# Recognition of an 8-oxo-dGTP diphosphatase by an antibody Fv

This site on a Lactobacillaceae 8-oxo-dGTP diphosphatase poses a mixed chemical problem. Exposed loop backbone and acidic side chains lie beside hydrophobic patches, so a binder must cover nonpolar surface without leaving polar groups unpartnered.

Target: MSKIQVVGAIIIKDHKLLAAQRASNRVLGGYWEFPGGKIEPSETPEAAMSRELKEEFGAKATVFEKFSIDGIAELEFGEVILHCYYVRLDSNISKTIAHDELRWVTPDEALALDWAPSDVAVIKALAKTGFNYEY

Starting Fv: VH: EVQLVESGAEVKKPGSSVKVSCKASGYIFKYSLMHWVRQAPGQGLEWMGGIDVLRGTAYYAQKFQGRVTITADESTSTAYMELSSLRSEDTAVYYCARQNLLIEGGMDVWGQGTTVTVSS VL: QSALTQPASVSGSLGQSVTISCTGTSSDVEDLVELSWYQQHPGKAPNLMIYEDKRAPGVSNRFSGSKSGNTASLTISGLQAEDEADYYCSSGAKNFKWVFGGGTKLTVL

Here is the predicted structure of the unmutated complex.
């Protein structure tokens, strides 16, 4: 069975998480997610994370440690595995090509959002931390 | 094997309704965006609407808003499309087509098509 | 008219290459998100050929897709008789909708 490897960014500022709503012209449009995307062949997860944030947000970022909980969604041929990393944005977000809304959320606000299936386990575990990560 | 099997051909009178079923097998049905696409004789493909089965929400092309209803029954892994107030220009082949909600891909599995003929 | 514009027909000789264009003409589709190509032979259901820049499983490497700005292209190289069919592009559209292009009939000479 094959596995699709995806990275997602945990961006925390002032005890709030940056949640991203998928654009309404995409599959899973309107669902909330950790911004990110597929890891390409021969690419490290950290490189994929930096590339995706540059592509989607036009942003420079520093990738920190991996969060301990992976997101998993079952497929007919295997699974999607989401690997989340703590990320600090080092520049402004200059574009949003893949998302209709970005929102800074508290843990309770995050748990009220309609998260993509692969992201649900991560946000449930992360919300317990209180979004206290220090870069 | 992923399959979509549609209900049989229908002959309808103007002003009536038709409900086409699409039974899915071989995958996790709730992770479906199930599309309905029709094709009139000699014409191109026309998207009518679809249903996000996981969320339970249907979306419609503006042309069909108010005349089409799309539903899904998870217990039977079946999607339905009902078109009301039929007229002769609704004569077409009606396809269901699956797009997986969780992975990038197009409409990768299609039903065999249901011919609906509207005649006076 | 469709918000995705395709030529009505294209033709090419056996062994040659053809390119079919698909242009987004409204703000709802001009980004060509989730852009896909479908082949349809007479009397058959459509068959997914290309999703974004990737071929569907089992599709010959003679088929390739590309996108630049508001225009996508399907290129078929080494034309064979069985490539004669109708070809449709499709795109995600704003407000959770989808659109098909008007279709292109490919004739193999």
């Amino acid at each position: 069975m094959s596995k699709i490897q995806v990275v997602g960014a945990i961006i925390i500022k002032d005890h709030k998480l940056l949640a991203a709503q998928r654009a309404s012209n995409r599959v899973l449009g309107g669902y909330w997610e950790f911004p990110g995307g597929k890891i390409e062949p021969s690419e490290t997860p950290e490189a994929a994370m930096s590339r995706e944030l540059k592509e989607e947000f036009g942003a420079k970022a520093t990738v920190f440690e991996k969060f301990s909980i992976d997101g998993i969604a079952e497929l007919e041929f295997g699974e999607v595995i989401l690997h989340c990393y703590y990320v600090r944005l080092d520049s402004n977000i200059s574009k949003t090509i893949a998302h209709d809304e970005l929102r800074w959320v508290t843990p309770d606000e995050a748990l009220a959002l309609d998260w993509a299936p692969s992201d649900v386990a991560v946000i449930k575990a992360l919300a317990k931390t209180g979004f206290n990560y220090e870069y | 094997e992923v399959q979509l099997v549609e209900s049989g051909a229908e002959v309808k009178k103007p002003g009536s309704s038709v409900k086409v079923s699409c039974k899915a097998s071989g995958y996790i049905f709730k992770y479906s965006l199930m599309h309905w696409v029709r094709q009139a004789p000699g014409q191109g493909l026309e998207w009518m609407g679809g249903i996000d089965v996981l969320r339970g929400t249907a979306y419609y092309a503006q042309k069909f808003q108010g005349r089409v209803t799309i539903t899904a029954d998870e217990s039977t892994s079946t999607a339905y499309m009902e078109l009301s107030s039929l007229r002769s220009e609704d004569t077409a082949v009606y396809y269901c087509a699956r797009q997986n909600l969780l992975i990038e891909g197009g409409m990768d599995v299609w039903g065999q098509g249901t011919t609906v003929t509207v005649s006076s | 008219q469709s918000a995705l514009t395709q030529p009505a027909s294209v033709s090419g000789s056996l062994g040659q290459s053809v390119t079919i264009s698909c242009t987004g003409t409204s703000s709802d589709v001009e980004d060509l998100v989730e852009l896909s190509w479908y082949q349809q032979h007479p009397g058959k259901a459509p068959n997914l050929m290309i999703y974004e820049d990737k071929r569907a499983p089992g599709v010959s490497n003679r088929f390739s897709g590309s996108k630049s700005g508001n225009t996508a292209s399907l290129t078929i190289s080494g034309l064979q008789a069985e490539d004669e069919a109708d070809y449709y592009c499709s795109s995600g559209a704003k407000n959770f909708k989808w659109v098909f292009g008007g279709g292109t009939k490919l004739t193999v000479l």

All structures here are modeled, and every effect on binding is predicted rather than measured. The prefixes H: and L: mark the binder's heavy and light chains, and unprefixed residues belong to the target. Numbering is sequential along each chain. Each variant is made from, and compared with, the template: the best design so far.

## 1. L:Phenylalanine 96 to threonine

Changing L:phenylalanine 96 to threonine greatly loosens the predicted grip. In CDR-L3, L:Phe96 makes a backbone-to-backbone hydrogen bond with Ser24 and rests against Ser24, Gly29 and Gly30. The variant has no reliable pose, but threonine's branching near the backbone may disturb this close approach.

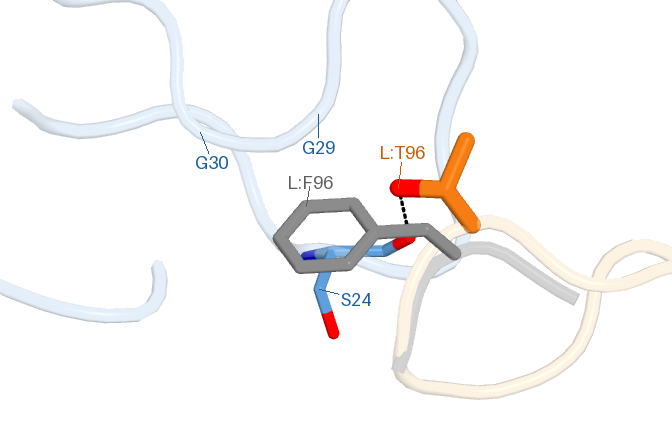
L:Phenylalanine 96 (old side chain, gray) to threonine (new, orange), with target residues Ser24, Gly29 and Gly30 in blue. In every panel, a dashed line is a polar contact in that particular model; the text counts only contacts that most of the models share.

## 2. L:Phenylalanine 96 to asparagine

Against the template, L:phenylalanine 96 to asparagine roughly ties on predicted affinity. The backbone bond to Ser24 survives while the packing disappears, suggesting that a large hydrophobic ring is dispensable. The template keeps phenylalanine.

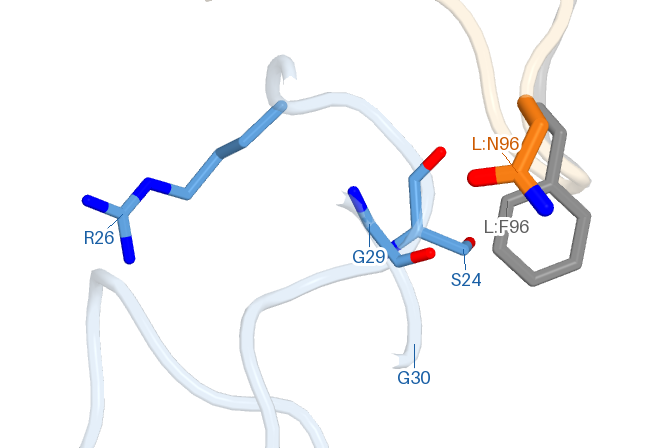
L:Phenylalanine 96 to asparagine, with Ser24, Arg26, Gly29 and Gly30.

## 3. L:Phenylalanine 96 to leucine

The computed effect of L:phenylalanine 96 to leucine is sharply reduced engagement, and the Fv cannot be placed with confidence. Hydrophobicity alone seems insufficient beside Gly29 and Gly30. Shape may matter more, since phenylalanine and asparagine end in flat groups, whereas leucine and threonine do not.

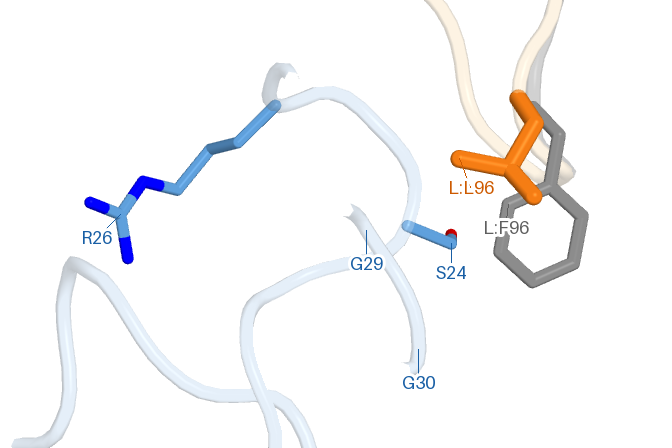
L:Phenylalanine 96 to leucine, with Ser24, Arg26, Gly29 and Gly30.

## 4. L:Glycine 92 to leucine

Modeling suggests that L:glycine 92 to leucine costs much of the affinity. This CDR-L3 glycine only grazes Asn25, and the variant's pose is uncertain, so contacts do not explain the loss. The loop may need glycine's small size or backbone freedom.

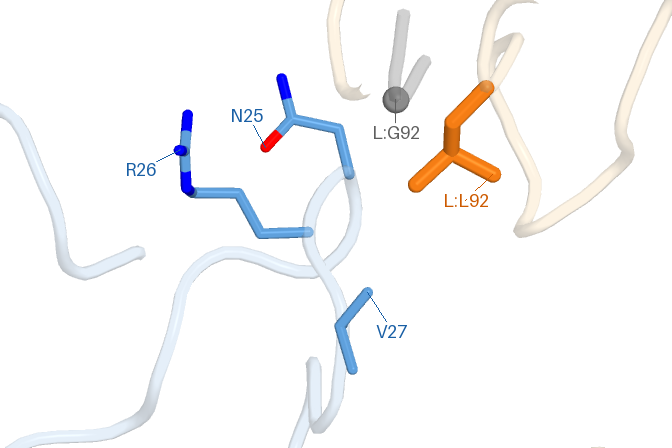
L:Glycine 92 to leucine, with Asn25, Arg26 and Val27.

## 5. H:Aspartate 52 to leucine

The H:aspartate 52 to leucine variant is modeled as a far worse binder. In CDR-H2, H:Asp52 hydrogen-bonds to the target's Tyr31. Leucine is similar in size but its side chain cannot accept that bond, which may be why no convincing complex emerges.

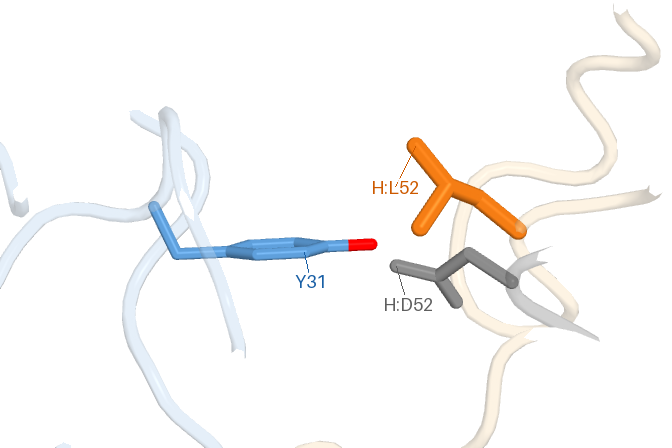
H:Aspartate 52 to leucine, with the target's Tyr31.

## 6. H:Leucine 54 to aspartate

Following the edit of H:leucine 54 to aspartate, the target is expected to be bound far less well. This CDR-H2 leucine lies against Tyr31 and the helical Pro117. The variant lacks a dependable pose, plausibly because burying a carboxylate against these rings strips away water with little compensation.

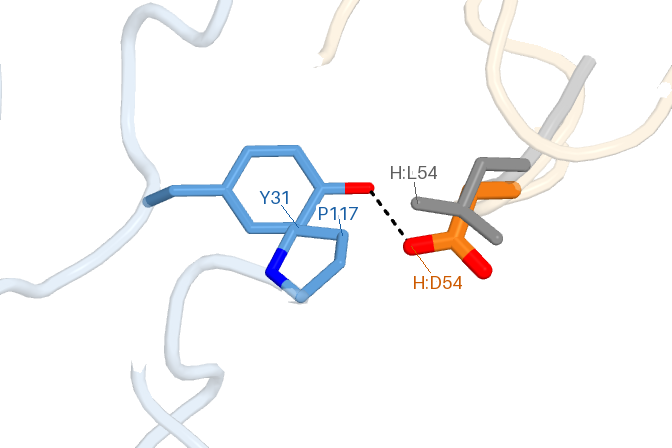
H:Leucine 54 to aspartate, with the target's Tyr31 and Pro117.

## 7. H:Arginine 55 to tyrosine

Changing H:arginine 55 to tyrosine severely weakens the predicted hold. This CDR-H2 arginine forms a salt bridge with Asp114, leans on Tyr31 and hydrogen-bonds to the Gly29 backbone. Tyrosine could offer packing but lacks the positive charge, a likely reason that the binding mode becomes uncertain.

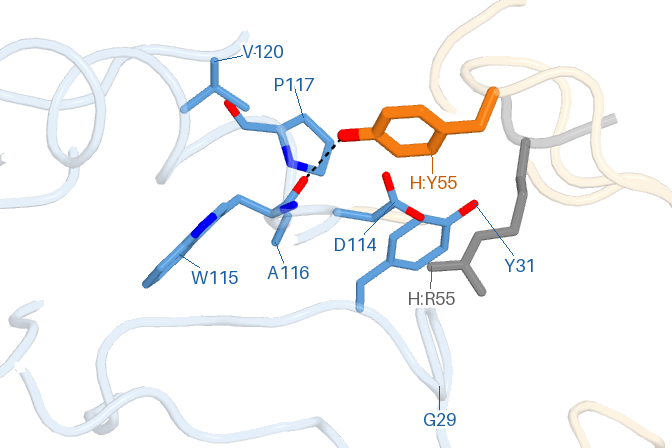
H:Arginine 55 to tyrosine, with target residues including Gly29, Tyr31, Asp114 and Pro117.

## 8. H:Tyrosine 27 to arginine

Against the template, H:tyrosine 27 to arginine wins on predicted affinity. The CDR-H1 tyrosine rests against Glu76, whereas arginine forms a salt bridge with Glu74. Elsewhere, H:Ile28 gains contact with Glu76 and H:Ile103 loses contact with Phe77. A cation probably complements this acidic stretch better than a neutral ring does. This variant becomes the template.

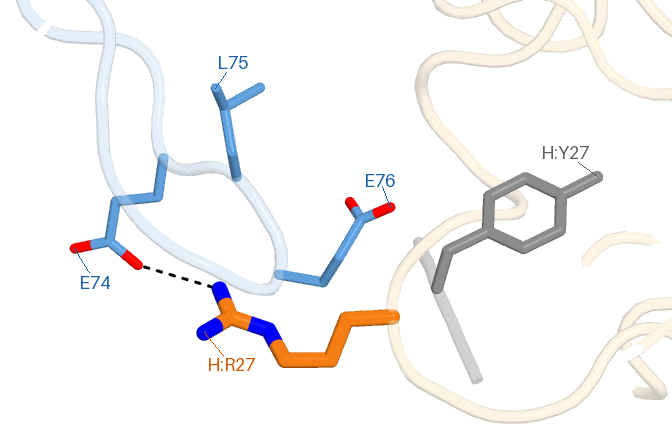
H:Tyrosine 27 to arginine, with Glu74, Leu75 and Glu76.

## 9. H:Asparagine 100 to phenylalanine

The computed effect of H:asparagine 100 to phenylalanine is reduced engagement. In the current template, this CDR-H3 asparagine only brushes Val27, Leu75 and Glu76. Phenylalanine settles against Leu75, and H:Arg55 gains a hydrogen bond to the Gly30 backbone. These added contacts do not explain the decline, although a bulky nonpolar ring may be unwelcome near Glu76.

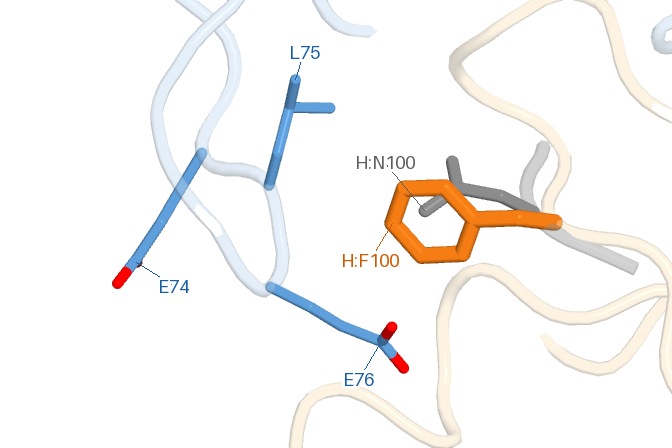
H:Asparagine 100 to phenylalanine, with Glu74, Leu75 and Glu76.

## 10. H:Arginine 55 to valine

Modeling suggests a large loss of affinity on changing H:arginine 55 to valine, and no trustworthy pose results. The template's arginine lies against Tyr31 and pairs with Asp114. Both an aromatic and a small aliphatic replacement fare badly, which points to a need for charge with reach.

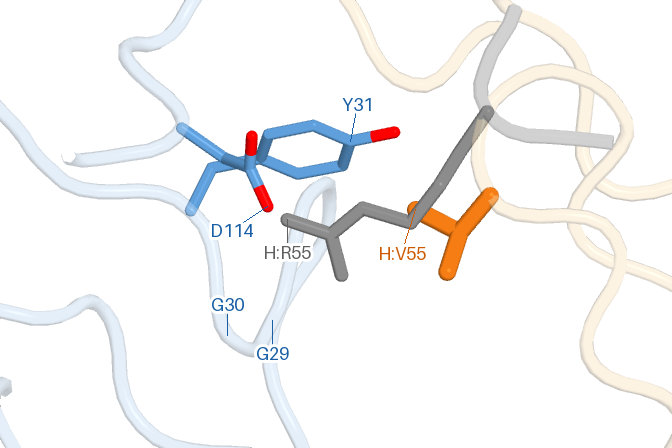
H:Arginine 55 to valine, with the target's Gly29, Gly30, Tyr31 and Asp114.

## 11. L:Asparagine 95 to glutamine

The L:asparagine 95 to glutamine variant is predicted to bind about as well as the template. At this CDR-L3 position, either residue hydrogen-bonds to Ser24 through its own backbone, so an extra methylene presumably matters little. Asparagine stays.

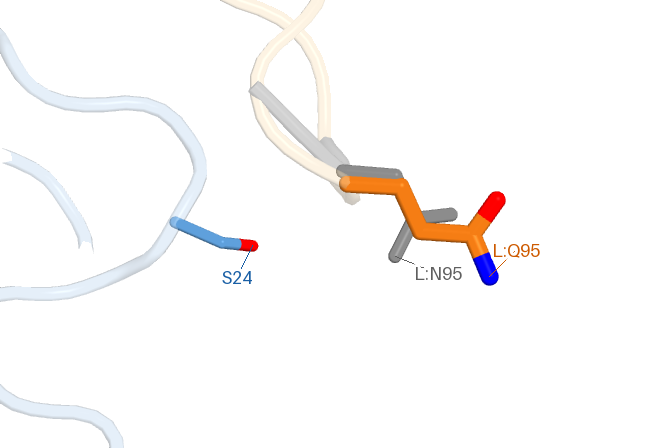
L:Asparagine 95 to glutamine, with Ser24.

## 12. L:Valine 33 to tyrosine

Following the edit of L:valine 33 to tyrosine, weaker binding is expected. Tyrosine keeps this CDR-L1 position's contacts with Asn25 and Arg26, and also reaches Ile97, touching it and hydrogen-bonding to its backbone. H:Arg55 gains a bond to the Gly30 backbone, and H:Gln99 meets Val27. The contacts leave the loss unexplained; strain or desolvation may outweigh them.

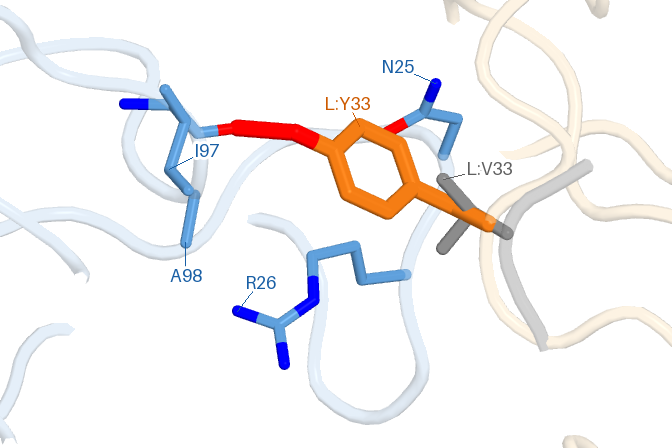
L:Valine 33 to tyrosine, with Asn25, Arg26, Ile97 and Ala98.

## 13. H:Aspartate 52 to glutamate

Changing H:aspartate 52 to glutamate greatly loosens the modeled grip and leaves the pose in doubt. The charge is conserved, but the side chain is one methylene longer. Together with the leucine variant, this suggests that the bond to Tyr31 needs a precisely placed acceptor.

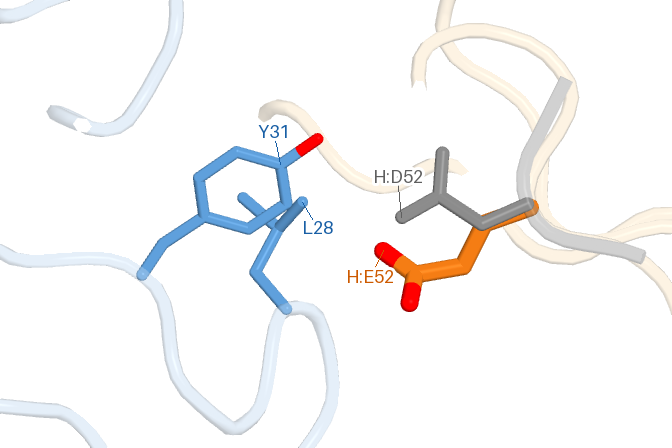
H:Aspartate 52 to glutamate, with the target's Leu28 and Tyr31.

## 14. L:Phenylalanine 96 to histidine

Against the template, L:phenylalanine 96 to histidine comes out ahead on predicted affinity. Histidine retains the backbone bond to Ser24 and the packing against Ser24 and Gly29, giving up Gly30. No new contact explains the gain, but a smaller, more polar ring may suit this exposed backbone while keeping the flatness shared by phenylalanine and asparagine. The edit joins H:Arg27 in the template.

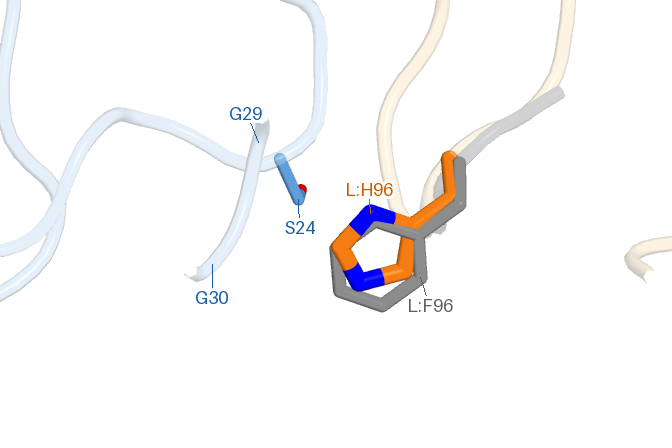
L:Phenylalanine 96 to histidine, with Ser24, Gly29 and Gly30.

## 15. H:Serine 32 to asparagine

The H:serine 32 to asparagine variant is modeled as a better binder. Neither residue makes a persistent target contact from this CDR-H1 position. However, H:Ile28 and H:Tyr31 now meet Glu74, and H:Asp52 adds packing against the target's Tyr31. The benefit is probably indirect, perhaps through the shape of the loop. The edit is kept.

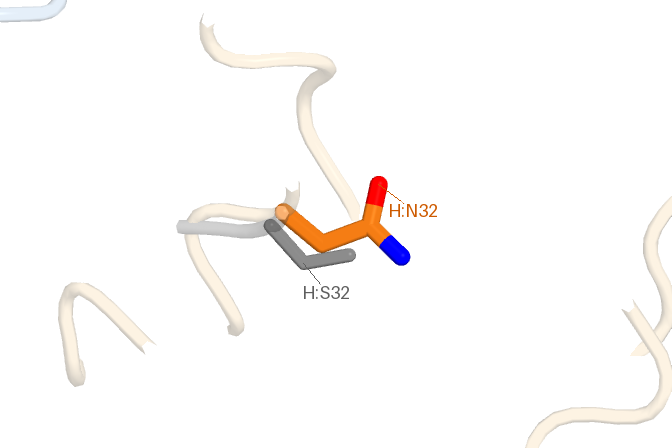
H:Serine 32 to asparagine, with no target residue near enough to draw.

## What the site asks of a binder

The best design combines H:tyrosine 27 to arginine, L:phenylalanine 96 to histidine and H:serine 32 to asparagine. It is predicted to bind far better than the starting Fv, with a confidently modeled interface.

Final Fv: VH: EVQLVESGAEVKKPGSSVKVSCKASGRIFKYNLMHWVRQAPGQGLEWMGGIDVLRGTAYYAQKFQGRVTITADESTSTAYMELSSLRSEDTAVYYCARQNLLIEGGMDVWGQGTTVTVSS VL: QSALTQPASVSGSLGQSVTISCTGTSSDVEDLVELSWYQQHPGKAPNLMIYEDKRAPGVSNRFSGSKSGNTASLTISGLQAEDEADYYCSSGAKNHKWVFGGGTKLTVL

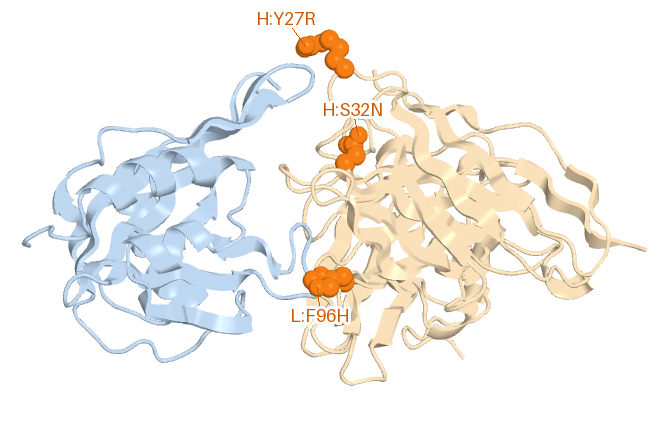
The whole final complex, with the target pale blue, the binder pale orange and the side chains that differ from the start as orange spheres.

The predictions favor long cationic side chains opposite the target's acids: H:Arg27 at Glu74 and H:Arg55 at Asp114. Around the target's Tyr31, they favor a short acceptor, H:Asp52, beside the nonpolar H:Leu54. Along the loop from Ser24 to Gly29, L:Asn95 and L:His96 supply backbone hydrogen bonds, and the latter position prefers a flat side chain, ideally a polar ring. Behind the contact surface, H:Asn32 is preferred to serine.

The modeled interface also draws on H:Leu101, H:Leu102 and H:Ile103, which cover Leu28, Leu75, Pro117 and Ile4, and on L:Glu34, which bonds to the Val27 backbone. No variant tests these positions.

The predictions disfavor removing the charge of H:Arg55, putting an acid in place of H:Leu54, lengthening H:Asp52 or making it nonpolar, and placing threonine or leucine at L:96. They also argue against bulk at L:Gly92, L:Val33 and H:Asn100, even where a larger side chain touches more of the target.